Scientist: How does a nanobody cover a greasy patch of strands while accommodating the charged side chains beside it? That is the problem on this DUF6879 family protein from an unclassified Streptomyces.

The target sequence is: MAELVRSRRSSISRGVRMRRARIVSEPVSEYIKYEYDVTERHNVAAGEEVRWLPRRRAADLALPGADCWLIDQEIVIFNHIDGNGNWNPATGMEVRSDPATARMVDSAFESVGERAVPHTAYQPR

The starting nanobody is: QVQLQESGGGLVQAGGSLRLSCAASGRTFSLQNTGWFRQAPGKEREFVAAILLRFGVGKYVDSVKGRFTISRDNSKNTVYLEMNSLKPEDTAVYYCGAGLNLTYLSRSEDEYDYWGQGTQVTVSS

Here is the predicted structure of the unmutated complex.
């Protein structure tokens, strides 16, 4: 699963909107099925907007090479997974503040968002 | 609800060091960031530093960069402000604030939902 998360202040509402895009390979693993099953009570209940995109529908998109967070269109945080699928909090986080990286991640987030379906409309296969 | 308690203030000679603590209790799992502000007599409250609790990423006002370090220990629900090379102009009441929204290290008081009572820091020449 690839994951892009954007936290951005809404110009219309008083709050910060957290939007999560999940790009998944189908048929999904048991882990992804578990993540799907808990999304409503965890992510959505916490106010996140969650969308899903089968990876086969993302083959022509330029995606970041790691899972990432974009905060206020300004700071990018990459979460690097090691070759065994583990994340080490001491070495797995990379913080970037250069505008080019922020623009790249924001563009990828928007491209995924245009194709991804809302959690309520996604049926894992 | 969340309660915040500052500690670690006191009197110190110029060039000295202090470590402030901001301990959170209550429903702390909902907090996304913590900020330090200070208010000198006759002045408005000003931003000092903030930290994203999820990532440990900090931001500082220019006048304290290189002298102050913000950190957190999520297992203790506590944020620290290590203050080194203190100057008389650092004399103020220091307040911690905690916020529910994931924003990039807001400098505005309005972005923090909970506040402590403050701790006095006095730097003598």
């Amino acid at each position: 699963m690839a994951e892009l998360v954007r936290s951005r202040r809404s110009s219309i509402s008083r709050g910060v909107r957290m939007r999560r895009a999940r790009i998944v390979s189908e048929p999904v693993s048991e882990y992804i099925k578990y993540e799907y099953d808990v999304t409503e009570r965890h992510n959505v209940a916490a106010g996140e907007e969650v969308r899903w995109l089968p990876r086969r529908r993302a083959a022509d998109l330029a995606l970041p090479g790691a899972d990432c967070w974009l905060i206020d269109q300004e700071i990018v945080i990459f979460n690097h997974i090691d070759g065994n699928g583990n994340w080490n909090p001491a070495t797995g986080m990379e913080v970037r503040s250069d505008p080019a990286t922020a623009r790249m991640v924001d563009s990828a987030f928007e491209s995924v968002g245009e194709r991804a379906v809302p959690h309520t409309a996604y049926q894992p296969r | 609800q969340v309660q915040l308690q500052e500690s670690g203030g006191g009197l110190v000679q110029a060039g000295g060091s202090l470590r402030l603590s901001c301990a959170a209790s209550g429903r702390t799992f909902s907090l996304q960031n913590t900020g330090w502000f200070r208010q000198a007599p006759g002045k408005e409250r000003e931003f000092v530093a903030a930290i994203l609790l999820r990532f440990g990423v900090g931001k500082y006002v220019d006048s304290v960069k290189g002298r102050f370090t913000i950190s957190r220990d999520n297992s203790k629900n506590t944020v620290y402000l290590e203050m080194n090379s203190l100057k008389p102009e650092d004399t103020a009441v220091y307040y911690c604030g905690a916020g529910l929204n994931l924003t990039y290290l807001s400098r505005s008081e309005d972005e923090y939902d909970y506040w402590g009572q403050g701790t006095q820091v006095t730097v003598s020449s």

Colleague: All structures and binding outcomes here are predicted, and none is measured. Numbering is sequential along each chain, with no antibody scheme. The target offers nonpolar V16, M18, W69, I71, I75, I77, M93 and V95, along with charged R9, D72 and E74. The binder meets them with CDR2 and CDR3.

Scientist: How does L52V+T103E compare with the starting design?

Colleague: It is predicted to fall far short, with no reliable placement on the target. Originally, the binder's L52 in CDR2 grazes target I71, and T103 in CDR3 rests on target V16. Valine shortens the reach, and glutamate may bring charge too near target D72. Either could be responsible.

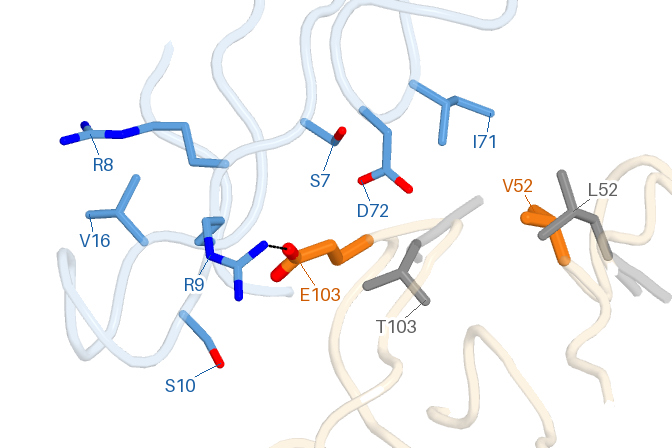
L52V+T103E near target R9, V16, I71 and D72, with old side chains gray, new ones orange and target residues blue. Each close-up shows one of several predicted models, with close polar atoms joined by dashes; a bond that most other predictions lack is treated as absent in the text.

Scientist: Does F55Y+Y104W strengthen, weaken or preserve binding?

Colleague: It weakens it greatly, by this estimate, and no convincing complex forms. The binder's F55 in CDR2 sits among target W69, I71, I77 and M93, where a hydroxyl may lack a partner. Its Y104 in CDR3 lies against target D72, E74 and I75, where tryptophan may be too bulky.

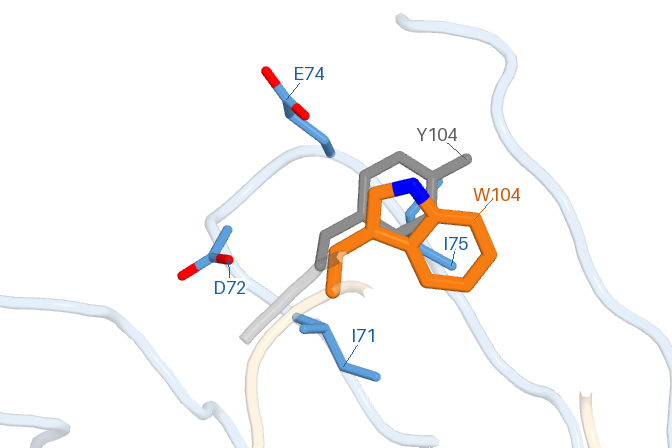
Y104W beside target I71, D72, E74 and I75.

Scientist: Does R54K+F55T give the target a stronger partner?

Colleague: No, a far weaker one is predicted, with no settled orientation. In CDR2, lysine lacks the flat guanidinium that R54 could lay against target W69, and threonine is probably too small and polar to replace the neighboring ring.

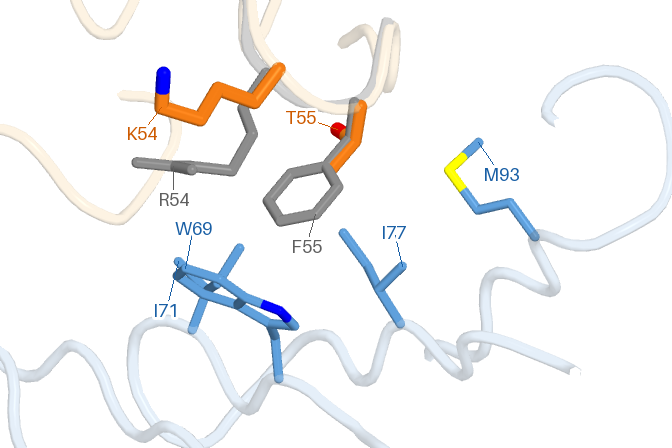
R54K+F55T laid onto the earlier design's pose, with target W69, I71, I77 and M93.

Scientist: What follows from L52A+L102V for target engagement?

Colleague: Probably much weaker engagement, with no dependable fit. In the starting design, L102 in CDR3 contacts target S7, M18, W69 and I71, and its backbone hydrogen-bonds to S7. Shortening both leucines may leave I71 poorly covered, though their separate effects are unknown.

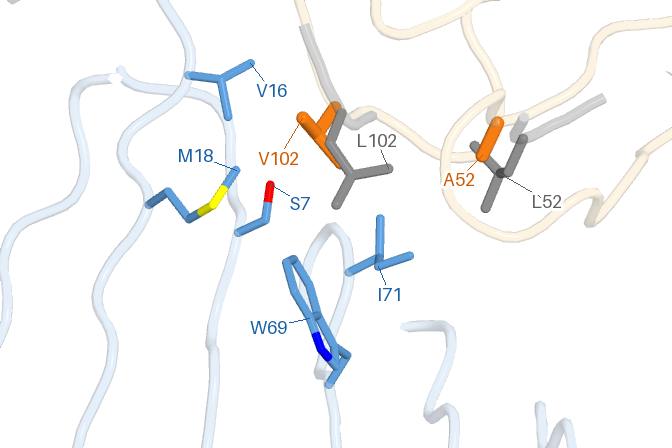
L52A+L102V near target S7, M18, W69 and I71.

Scientist: What does T103R+S106R do to affinity?

Colleague: Nothing meaningful in the prediction, so the starting design remains the current lead. The binder's R103 keeps threonine's contact with target V16 and adds a salt bridge to D72, but approaches the positive R9. Attraction and repulsion may cancel. Binder position 106, also in CDR3, has no lasting contact either way.

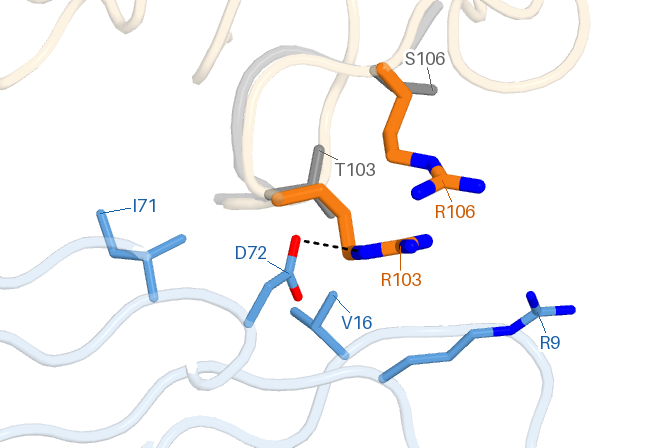
T103R+S106R with target R9, V16 and D72.

Scientist: How does R54F+N101M compare with the current lead?

Colleague: It falls far short in the model, which cannot place it with confidence. The binder's R54 normally meets target W69, and N101 in CDR3 meets V16. Greasier replacements look suitable for those partners, so the contacts do not explain this loss.

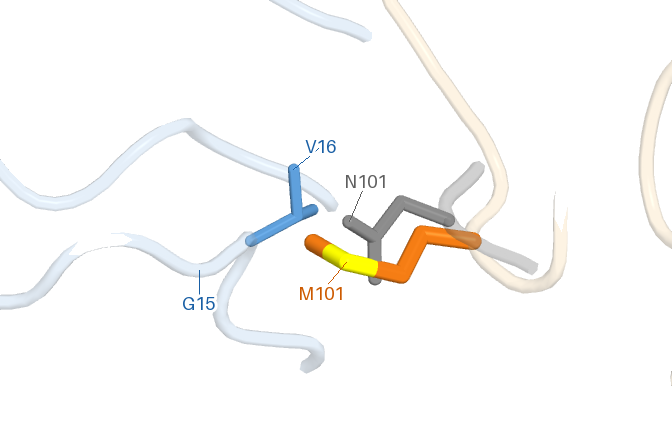
N101M laid onto the earlier design's pose, beside target G15 and V16.

Scientist: Does L102V+Y104F strengthen, weaken or preserve binding?

Colleague: It strengthens it, by this estimate, and becomes the current lead. The binder's V102 still covers target M18, W69 and I71 and keeps the backbone bond to S7, though it no longer packs there. F104 retains I75 and the backbone bond to D72 but stops leaning on D72 and E74. Meanwhile, binder L52 settles against I71, and K59 in CDR2 gains a salt bridge to E74. Removing the hydroxyl may free that acid, but neither substitution is isolated. Valine is evidently workable here, which casts suspicion on L52A in the earlier pair.

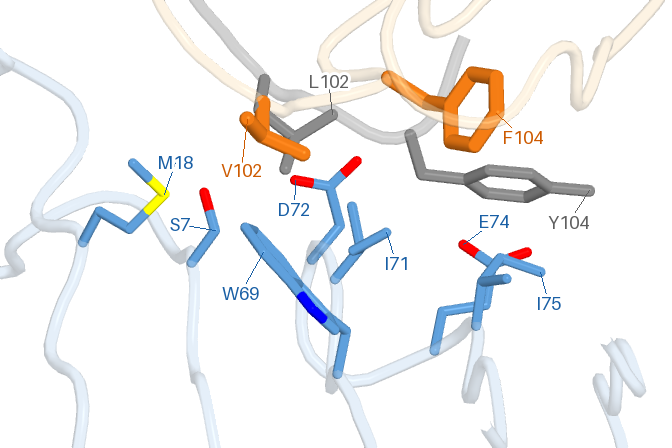
L102V+Y104F with target S7, M18, W69, I71, D72, E74 and I75.

Scientist: Does F55R+F104L give the target a stronger partner?

Colleague: No, a far weaker one is expected, and its placement is unresolved. Arginine would put a charge into the nonpolar cluster around the binder's F55, a plausible cause. Leucine also removes the ring that touches target I75.

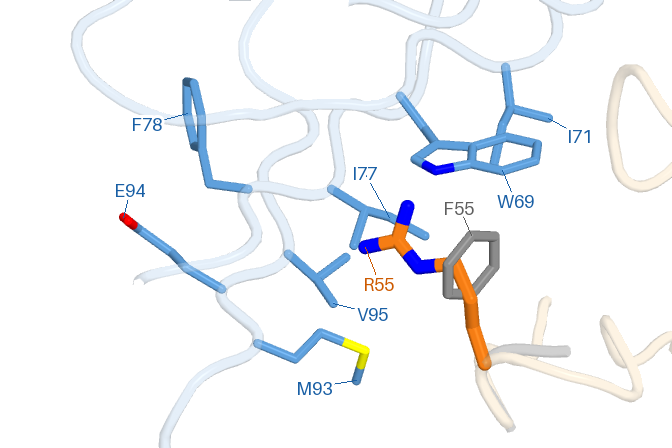
F55R laid onto the earlier design's pose, among target W69, I71, I77 and M93.

Scientist: What follows from R54L+T103V?

Colleague: Probably much weaker engagement, without a credible docking. In the current lead, the binder's T103 hydrogen-bonds to target D72 as well as touching V16. Valine keeps its shape but lacks the hydroxyl. Leucine replaces the arginine against target W69, so blame remains uncertain.

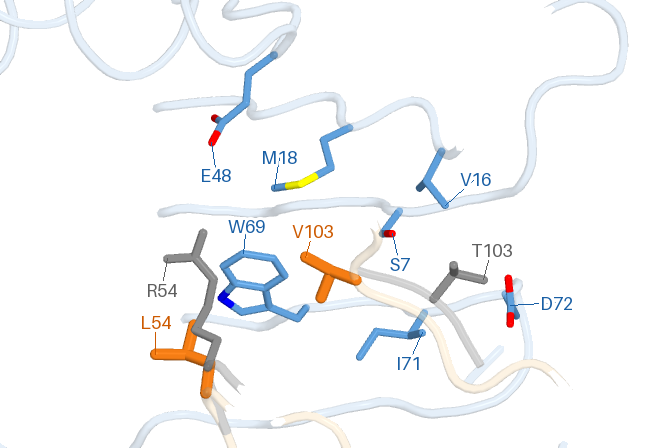
R54L+T103V near target V16, W69 and D72.

Scientist: What does N101L+E111D do to affinity?

Colleague: It lowers predicted affinity. The binder's L101 still touches target V16, and D111 in CDR3 preserves the salt bridge to R9. The shorter acid might strain that pairing, but the contacts reveal no cause.

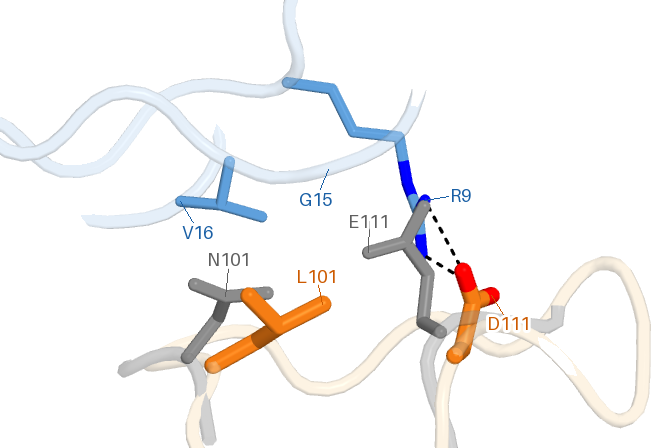
N101L+E111D with target R9, G15 and V16.

Scientist: How does K59Y+L105V compare with the current lead?

Colleague: Its computed binding falls far short. Tyrosine gives up the binder's salt bridge to target E74 and finds no stable replacement. In CDR3, L105 touches target V16, whereas V105 lies against D72 and bonds to it through the backbone. Binder V102 also loses M18. The missing charge pair and looser packing could both contribute.

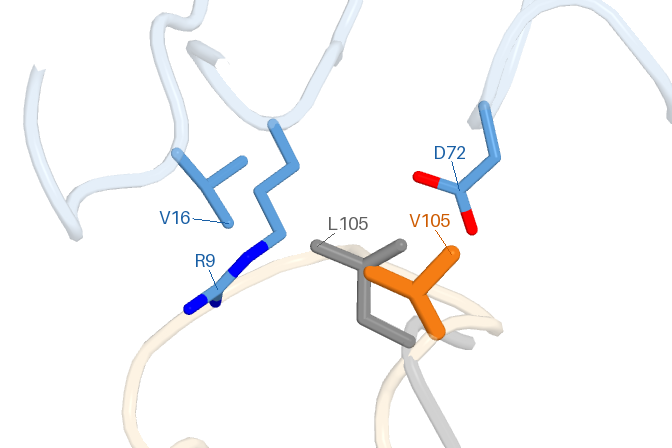
L105V near target R9, V16 and D72.

Scientist: Does V102T+F104K strengthen, weaken or preserve binding?

Colleague: It weakens it sharply, by this estimate, leaving no trustworthy arrangement. Threonine would bring a hydroxyl toward target M18, W69 and I71, and lysine a charge toward I75. Shielding either from water is likely costly.

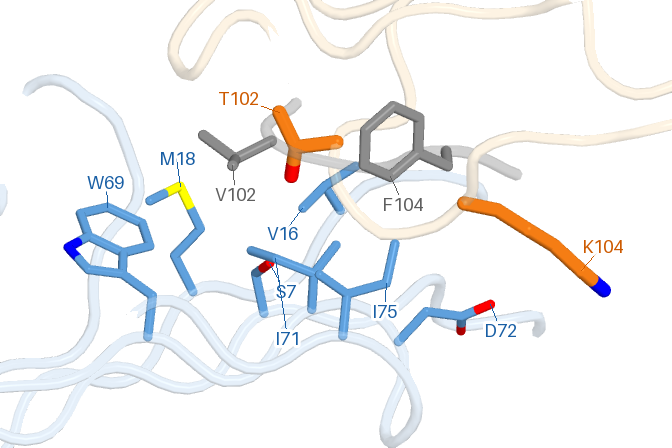
V102T+F104K with target M18, W69, I71, D72 and I75.

Scientist: Does F104V+D110S give the target a stronger partner?

Colleague: No, a roughly equivalent one is predicted, so the current lead stays. The binder's V104 loses target I75 but keeps its backbone bond to D72. In CDR3, S110 loses the backbone bond that D110 makes to target R14, while V102 regains packing against S7. A ring at binder position 104 seems dispensable.

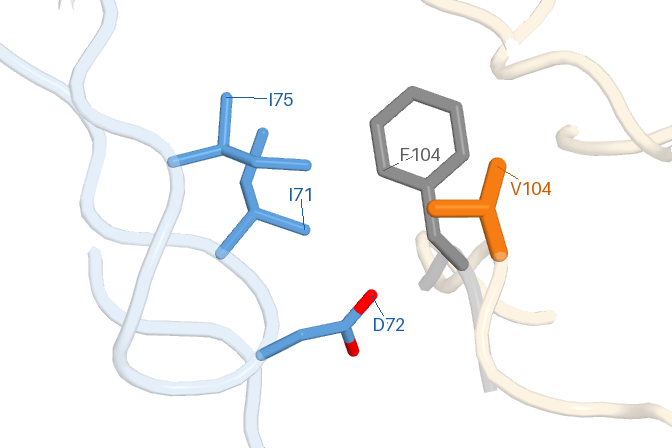
F104V beside target I71, D72 and I75.

Scientist: What follows from F104L+L105E?

Colleague: Probably stronger engagement, and this mutant becomes the current lead. The binder's L104 releases target I75 while holding the backbone bond to D72, and V102 packs against S7 again. E105 leaves V16 and lies against D72, an acid beside an acid, so the contacts do not readily explain the gain. Neither substitution earns sole credit, but leucine's acceptance here points toward F55R as the earlier liability.

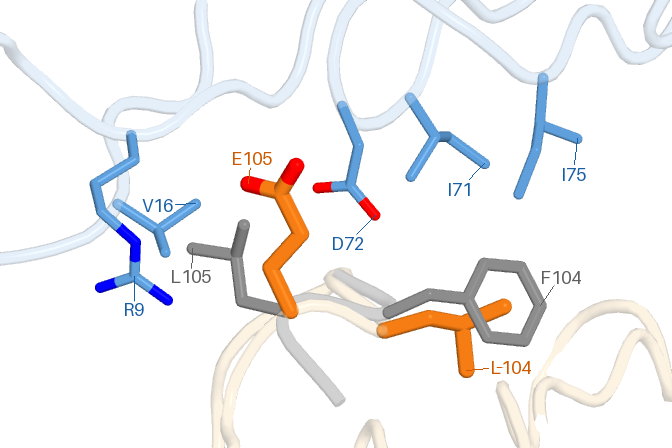
F104L+L105E with target R9, V16, D72 and I75.

Scientist: What does F55S+L104Y do to affinity?

Colleague: It lowers predicted affinity severely, and no clear binding mode emerges. Serine strips away the ring that spans target W69, I71, I77 and M93. Tyrosine at binder position 104 makes the same backbone bond to D72 in the starting design as leucine does now, so serine is the likelier cause.

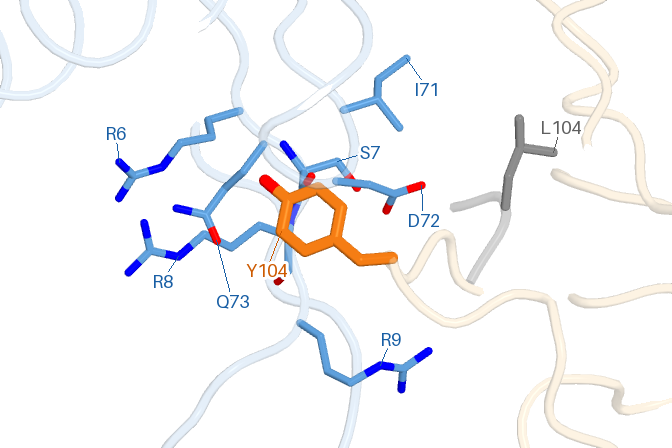
L104Y laid onto the earlier design's pose, near target S7, I71 and D72.

Scientist: Which design comes out best overall?

Colleague: The one carrying L102V+Y104L+L105E relative to the start. It is predicted to bind far better than the starting nanobody, although its modelled interface is only moderately certain.

Its sequence is: QVQLQESGGGLVQAGGSLRLSCAASGRTFSLQNTGWFRQAPGKEREFVAAILLRFGVGKYVDSVKGRFTISRDNSKNTVYLEMNSLKPEDTAVYYCGAGLNVTLESRSEDEYDYWGQGTQVTVSS

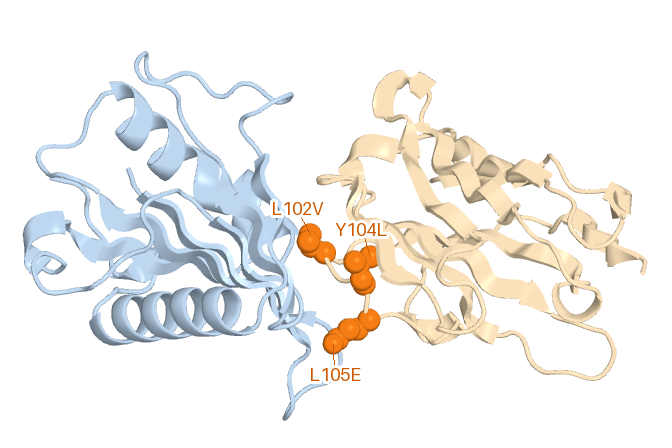
The final complex, with the target pale blue, the binder pale orange and side chains that differ from the start as orange spheres.

Scientist: What does this target want from a binder?

Colleague: The predictions favor a nonpolar core with polar anchors. In CDR2, that means F55 against target W69, I71, I77 and M93, supported by L52 on I71, R54 on W69, and V57 on I75 and V95. In CDR3, they favor a compact hydrophobe such as V102 over M18, W69 and I71, and backbone bonds from binder positions 102 and 104 to target S7 and D72. Position 104 accepts several hydrophobic side chains, with leucine in the best design.

Around that core, they favor N101 and T103 on target V16, with T103 also bonding to D72, and salt bridges from binder K59 to E74 and from E111 to R9. Binder E105 is accepted without a clear explanation. Since every substitution comes paired, the cautions are inferences: avoid polar or small replacements for F55, added polarity at 102, shortening L52, replacing R54, and giving up K59's charge.